Variants of a minibinder against a Salinicola glycoside hydrolase

The target is a glycoside hydrolase from Salinicola, or possibly one domain of it: MLLLLLAGCSTQKAIVTRDDGPAIDGNNLSIDRILVMSAAKDALGTPYRWGGTTPSGYDCSGLVQMAYGKIGISLPRTSNEQFHALDEIDVARPGDLLFFGSGSHATHVGIYMGDRRMIHAPGNGRTVSVSSLDVRYWRKHYLGAAAPAN

The starting design is an 89-residue minibinder: SELERQYREERRHYNRLSNAYWALINAAVAAEQGSPAGAAEVIRLMGGKPPTVEEVDRAVAELMEQIRIAEERLAELARQIAALERAQQ

Backbone model:
Amino acid sequence: MLLLLLAGCSTQKAIVTRDDGPAIDGNNLSIDRILVMSAAKDALGTPYRWGGTTPSGYDCSGLVQMAYGKIGISLPRTSNEQFHALDEIDVARPGDLLFFGSGSHATHVGIYMGDRRMIHAPGNGRTVSVSSLDVRYWRKHYLGAAAPAN
Amino acid sequence: SELERQYREERRHYNRLSNAYWALINAAVAAEQGSPAGAAEVIRLMGGKPPTVEEVDRAVAELMEQIRIAEERLAELARQIAALERAQQ
Repeated sequence: MLLLLLAGCSTQKAIVTRDDGPAIDGNNLSIDRILVMSAAKDALGTPYRWGGTTPSGYDCSGLVQMAYGKIGISLPRTSNEQFHALDEIDVARPGDLLFFGSGSHATHVGIYMGDRRMIHAPGNGRTVSVSSLDVRYWRKHYLGAAAPAN
Repeated sequence: SELERQYREERRHYNRLSNAYWALINAAVAAEQGSPAGAAEVIRLMGGKPPTVEEVDRAVAELMEQIRIAEERLAELARQIAALERAQQ
């Protein structure tokens, strides 16, 4: 006799961030997260290259593989594989991954850098660069975050 | 070979989709931030008439879906090429 009727819900998820580590201030970011962020910052200006995983060019997931490779974490090759291989977290902190796409399919990934900004490789003809998370497009297509580092 | 020709064609298709996707997103972001050049570029990319936000969102979603399909085709063609190369060794 109990019938559960579930109404369809909006797919839009808020990008929730916190810029301190496990404690309130930035001094508590792990060394691993600092190294990932440093690797990502060092890649600024590198050309986008589809299938790229080297300093001659990165795609979005290749940039992530390079940055996390610096701390010995091996991640899958594509953004969608990365999205499905990692446990989702509710609050992104600096160094965490941010995934974007439609439904359950990620087409893009970036590294959260604090201050509502990410570093990513945003497509052919562009370079690894910083983008604001407050832009409507990123808010609308956000799928979730993951924390490969502690 | 014929598979390699199909791969190059699909790669060009993917590149056109990716370029359109990023051109639209970059223009829309600039327009949101108050750039008159960004707003003009959105209009140009959307066919010359000022689009609604919903029209831009639909165009982006369509590009995302077509990119997903192209990625799947490229992966399948790559697997077929690798299999053929192994059979020829």

All structures and binding outcomes here are predictions, with no experimental measurements behind them.

The binder sits on the target through its first and third helices. Helix 1 runs from target W50, past the loop containing P122 and R126, to V135, R136 and Y137. Helix 3 meets target G101, H105 and the helical stretch from R136 to H141. Each variant is made from, and compared with, the best design so far, called the parent. Replacements carry forward only when a variant becomes the parent.

1. What does R68->G + E71->A do in helix 3? Prediction: Computed binding goes down. R68 rests against target H105 and E71 grazes it, whereas the variant cannot be placed reliably. Lost contacts and glycine's tendency to loosen helices may both contribute.

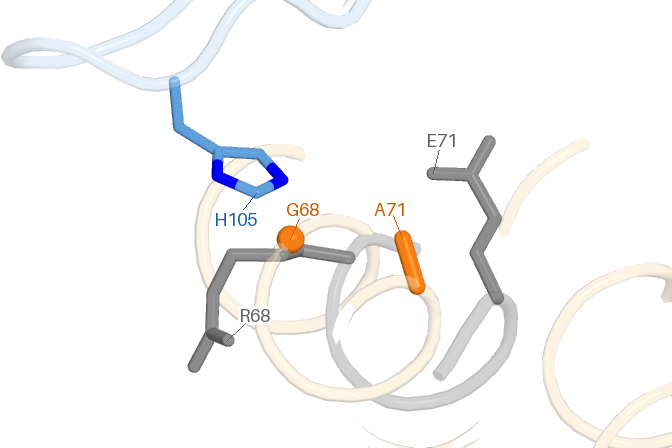
R68->G + E71->A beside target H105, with old side chains gray, new ones orange and target residues blue. These views use one predicted model apiece and draw its polar contacts as dashes; the description keeps to bonds found in a majority of the models.

2. How does N19->L + M64->S compare? Prediction: It underperforms in silico. In helix 1, leucine touches target N124 but loses asparagine's hydrogen bond. In helix 3, methionine's packing against target G101 and H141 gives way to serine's faint contact with S102, H105 and T107. Either loss could be responsible.

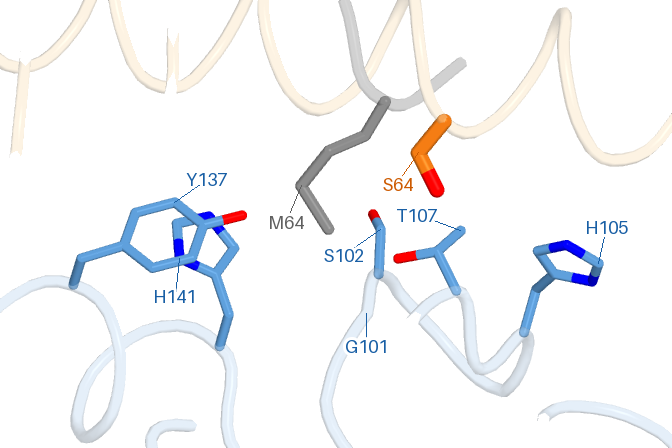
M64->S among target G101, S102, H105, T107 and H141.

3. What follows from I25->S + M64->V? Prediction: The modelled interaction gets much stronger, and this variant becomes the parent. S25 in helix 1 keeps isoleucine's contact with target Y137 and adds a hydrogen bond. V64 gives up target H141 but nestles against G101, S102, H105 and T107, suggesting that a compact nonpolar group fits there. Elsewhere, binder Y21 gains contact with target T107, and binder E32 a salt bridge to target R136. Neither replacement can be credited alone.

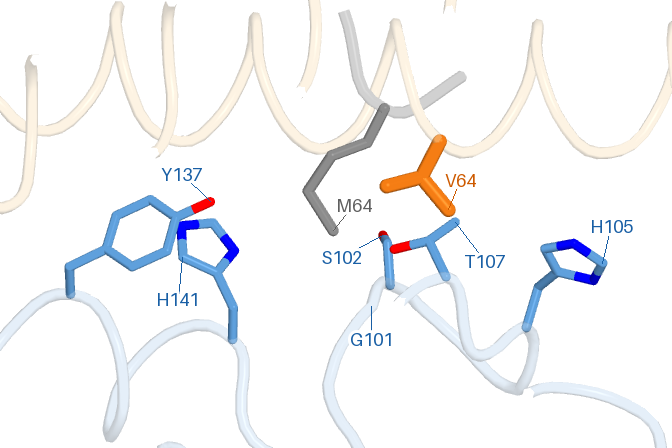
M64->V among target G101, S102, H105, T107 and H141.

4. Does Y21->H in helix 1 change anything? Prediction: It is expected to hurt. Both rings touch and hydrogen-bond to target T107, so the local contacts do not explain why. Farther away, binder D57 loses a hydrogen bond to target H141.

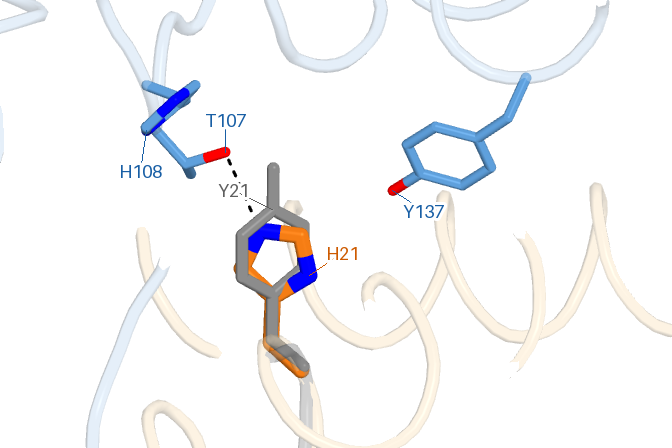
Y21->H with target T107, H108 and Y137.

5. What happens with E71->K? Prediction: Computed binding drops sharply. In this parent, E71 hydrogen-bonds to target H105, but no dependable arrangement emerges with lysine. Its positive side chain cannot accept a hydrogen bond, which may explain the drop.

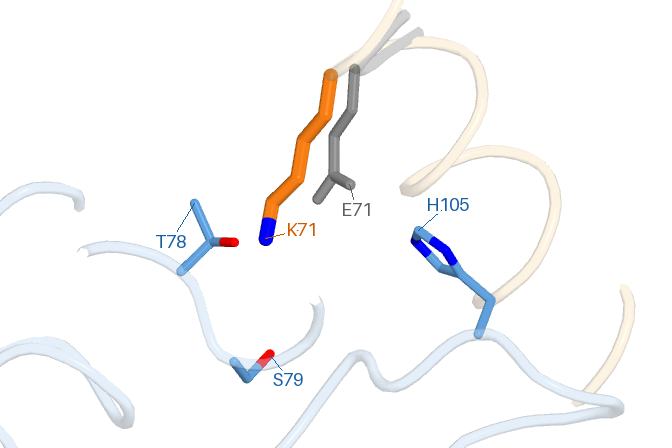
E71->K overlaid on the parent's pose, near target T78, S79 and H105.

6. How does I67->L in helix 3 fare? Prediction: Modelled binding is about the same. Isoleucine lies against target T107, while leucine only brushes T107 and H105, so close packing here seems dispensable.

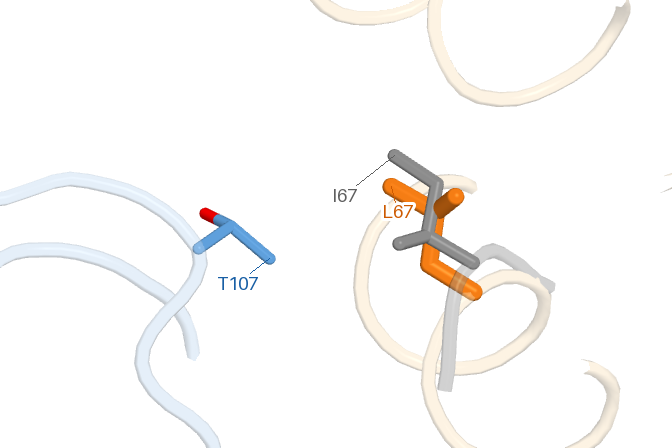
I67->L beside target T107.

7. What is the effect of D57->E + R68->Y in helix 3? Prediction: The variant underperforms badly in silico. D57 forms a salt bridge with target R136 and a hydrogen bond with H141; the longer glutamate pairs with target K140 instead. Binder E32 also loses its bridge to R136. Tyrosine retains arginine's contact with target H105, so the disturbed charge network is a plausible, though unisolated, cause.

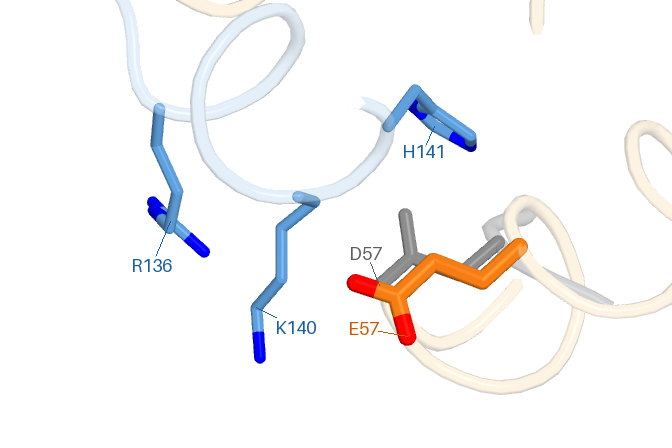
D57->E with target R136, K140 and H141.

8. Does V53->E in helix 3 matter? Prediction: Computed binding holds level. Valine hardly reaches target R136, whereas glutamate forms a salt bridge with it. Losses elsewhere may cancel that gain: binder D57's hydrogen bond to target H141, and binder V60's contact with target Y137.

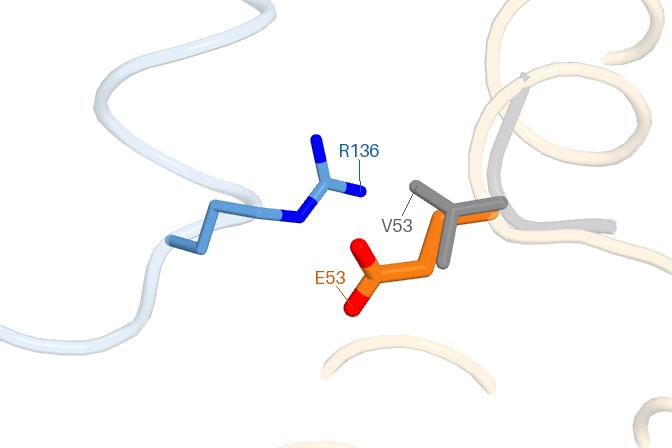
V53->E beside target R136.

9. What does V29->K do in helix 1? Prediction: The modelled interaction gets much weaker. Valine sits against target Y137 and W138, and the lysine variant finds no convincing placement. These aromatic rings probably make poor surroundings for a long, charged side chain.

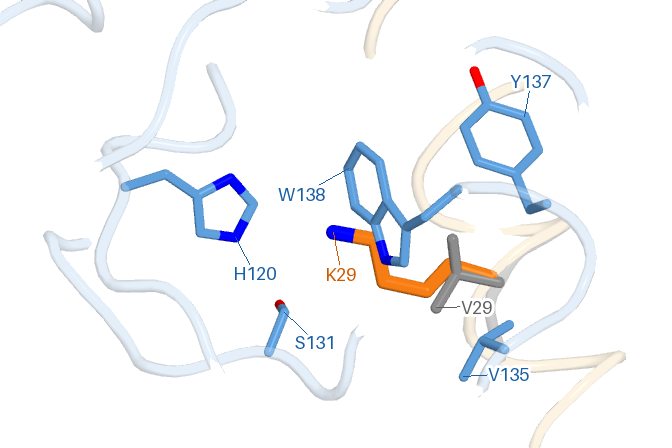
V29->K overlaid on the parent's pose, near target V135, Y137 and W138.

10. How does N26->T + E71->Q turn out? Prediction: The pair is expected to hurt considerably. N26 in helix 1 hydrogen-bonds to target R126 and the P122 backbone; threonine merely touches R126, and the binder shifts. Q71 preserves the hydrogen bond to target H105, which points toward position 26 without proving it responsible.

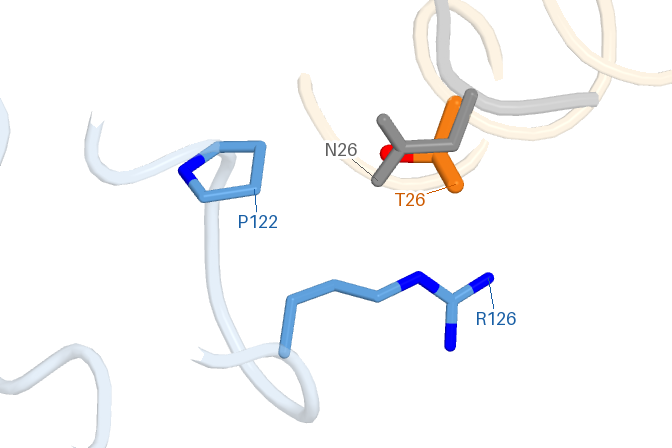
N26->T with target P122 and R126.

11. What comes of S25->M + E32->M in helix 1? Prediction: Computed binding falls steeply. S25 hydrogen-bonds to target Y137, while E32 bonds to that residue's backbone and pairs with target R136. Methionine can reproduce none of these polar links, perhaps explaining why the variant has no reliable fit.

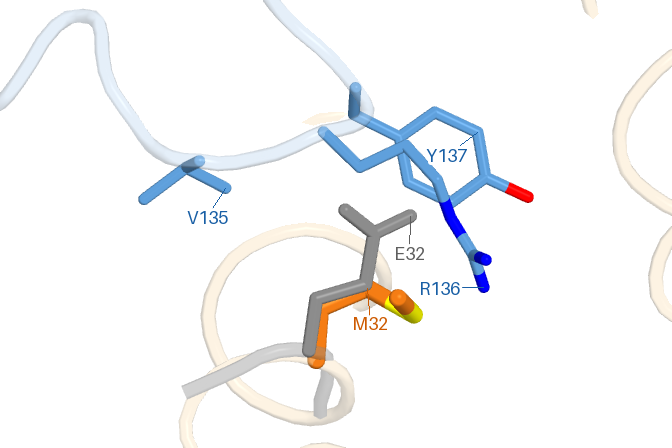
E32->M with target V135, R136 and Y137.

12. What about D57->L + V60->I in helix 3? Prediction: This is predicted to be very harmful. Leucine removes the carboxylate that engages target R136 and H141, and isoleucine adds bulk where valine meets target Y137 and H141. The variant's placement is uncertain, and either replacement could be at fault.

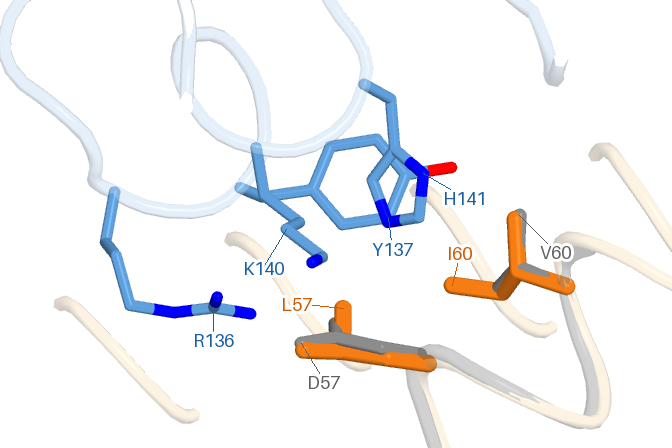
D57->L + V60->I overlaid on the parent's pose, near target R136, Y137, K140 and H141.

13. Does R11->W + A61->N shift the balance? Prediction: The variant matches its parent in silico. In helix 1, tryptophan leans on target W50 as arginine does. In helix 3, asparagine firms up alanine's light contact with target S102 and hydrogen-bonds to H141, without evident net benefit.

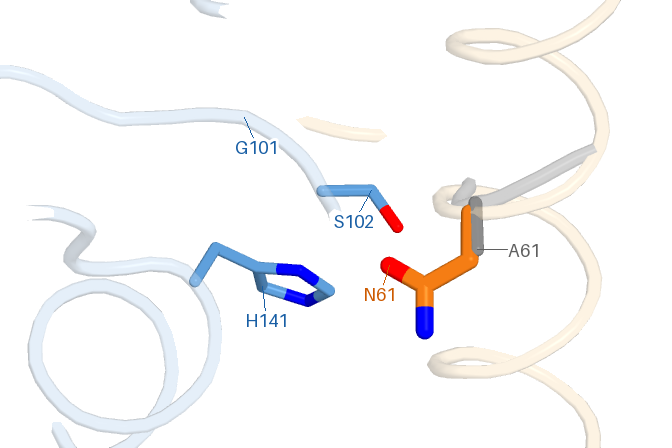
A61->N with target G101, S102 and H141.

14. How does V64->E compare? Prediction: It greatly underperforms in silico. Valine fits against target G101, S102, H105 and T107, whereas glutamate yields no trustworthy complex. Burying a charge in this snug site is probably costly.

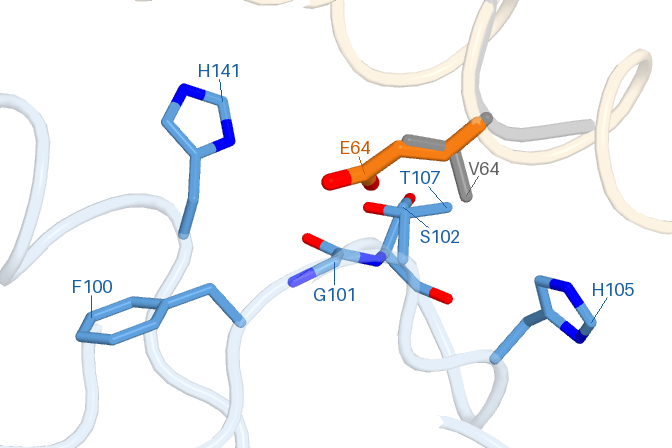
V64->E overlaid on the parent's pose, near target G101, S102, H105 and T107.

15. What follows from N19->E + Y21->R? Prediction: The modelled interaction weakens greatly. The parent's neutral side chains hydrogen-bond to target N124 and T107, respectively. The charged pair may disrupt those links, but without a settled placement the cause remains unclear.

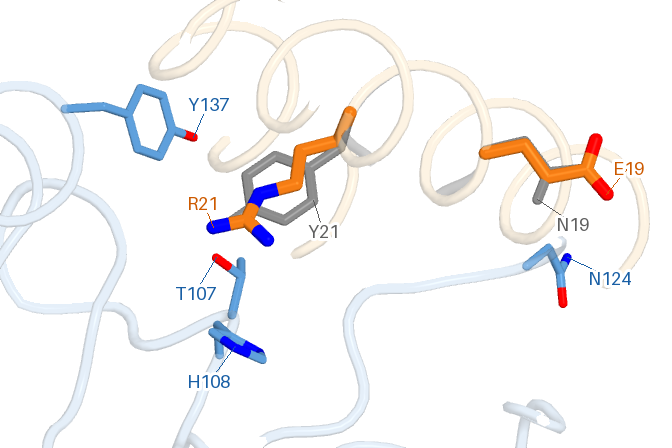
N19->E + Y21->R overlaid on the parent's pose, near target T107, H108, N124 and Y137.

16. What does Y14->R + S25->A do in helix 1? Prediction: Computed binding barely moves. Arginine only skims target W50, where tyrosine packs. Alanine keeps serine's contact with target Y137 without the hydrogen bond, suggesting that small size matters more than that bond.

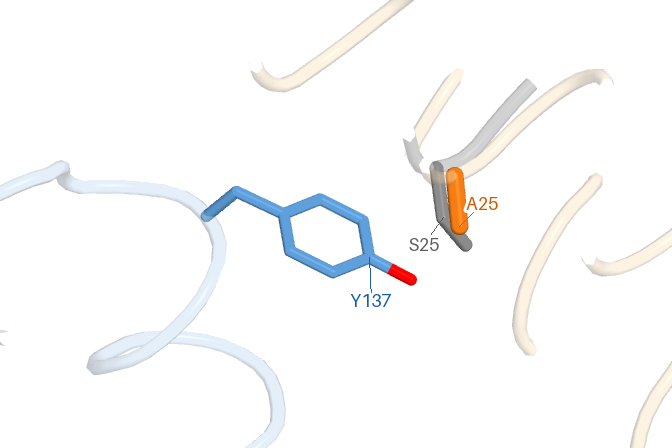
S25->A beside target Y137.

17. And Y14->F? Prediction: It is predicted to be harmless, with no gain. Both rings rest on target W50, so the tyrosine hydroxyl appears unnecessary.

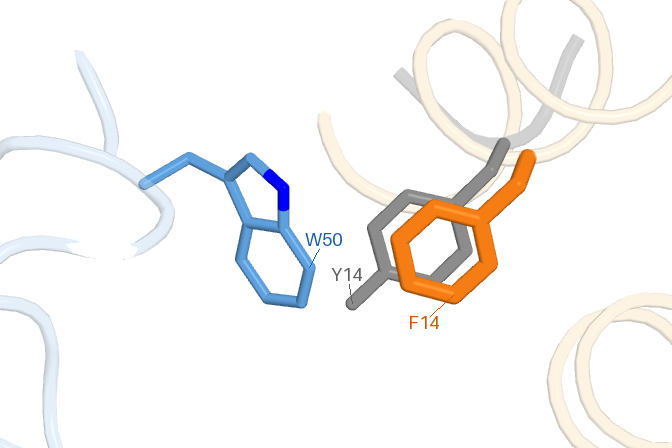
Y14->F beside target W50.

18. How does N15->Q + A30->D in helix 1 fare? Prediction: It outperforms in silico and becomes the parent. The longer glutamine lies against target W50, which asparagine only grazes. Alanine has no steady partner, but aspartate forms a salt bridge with target R126, which loses its hydrogen bond to binder N26. Either new contact may supply the gain.

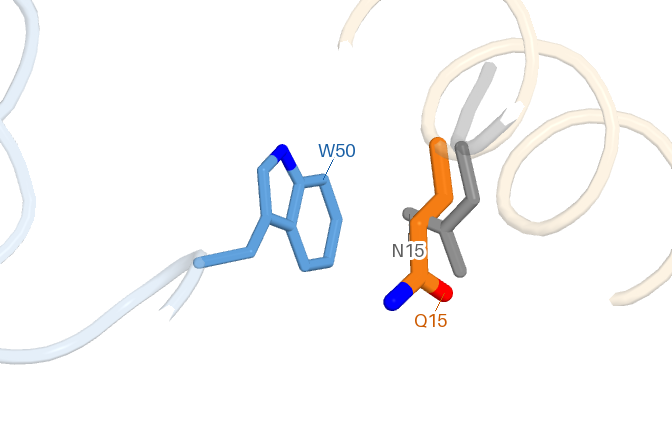
N15->Q beside target W50.

19. What happens with W22->H in helix 1? Prediction: Computed binding goes up, and the replacement is kept. Tryptophan packs against target H108, P122 and G123. Histidine retains the latter two contacts and hydrogen-bonds to H108, so a smaller, more polar ring seems to suit this site.

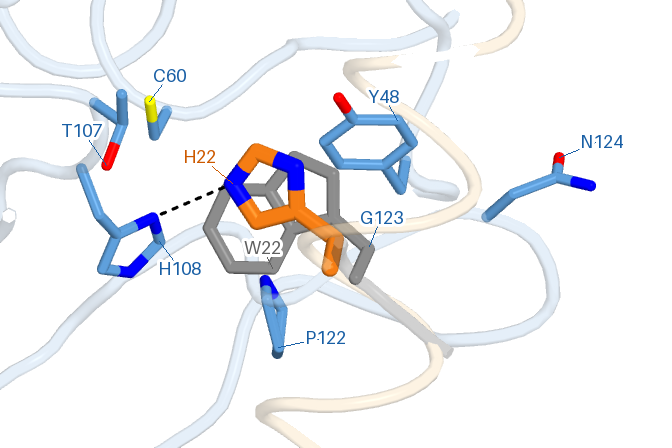
W22->H among target H108, P122, G123 and their neighbors.

The best design overall carries N15->Q + W22->H + I25->S + A30->D + M64->V and far outperforms the start in silico, with a confidently modelled interface: SELERQYREERRHYQRLSNAYHALSNAAVDAEQGSPAGAAEVIRLMGGKPPTVEEVDRAVAELVEQIRIAEERLAELARQIAALERAQQ

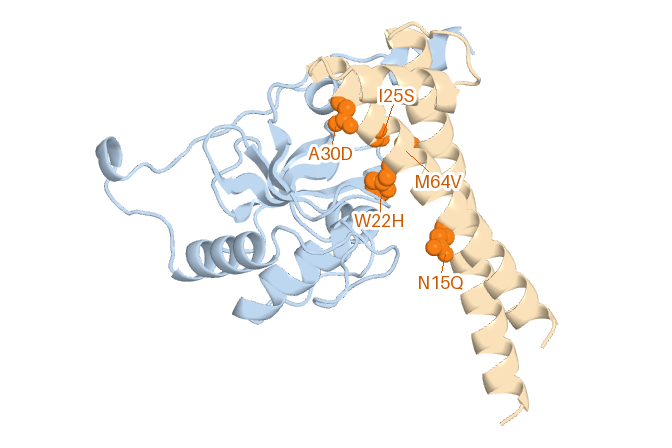
The final complex, with the target pale blue, the binder pale orange and side chains that differ from the start as orange spheres.

What does this target want from a binder? Along helix 1, the predictions favor tyrosine at 21 against target T107, histidine at 22 bonding to target H108, and nonpolar valine at 29 against target Y137 and W138. Paired replacements also suggest a small residue at 25, hydrogen-bonding asparagine at 26, glutamine at 15 beside target W50, and acids at 30 and 32 facing target R126 and R136.

Along helix 3, they favor compact valine at 64, a hydrogen-bond acceptor at 71 for target H105 and, less certainly, aspartate at 57 between target R136 and H141. Binder positions 11, 14, 53, 61 and 67 tolerate the alternatives tried. The predictions argue most clearly against lysine at 29 or 71 and glutamate at 64, and an added salt bridge or hydrogen bond does not guarantee stronger computed binding.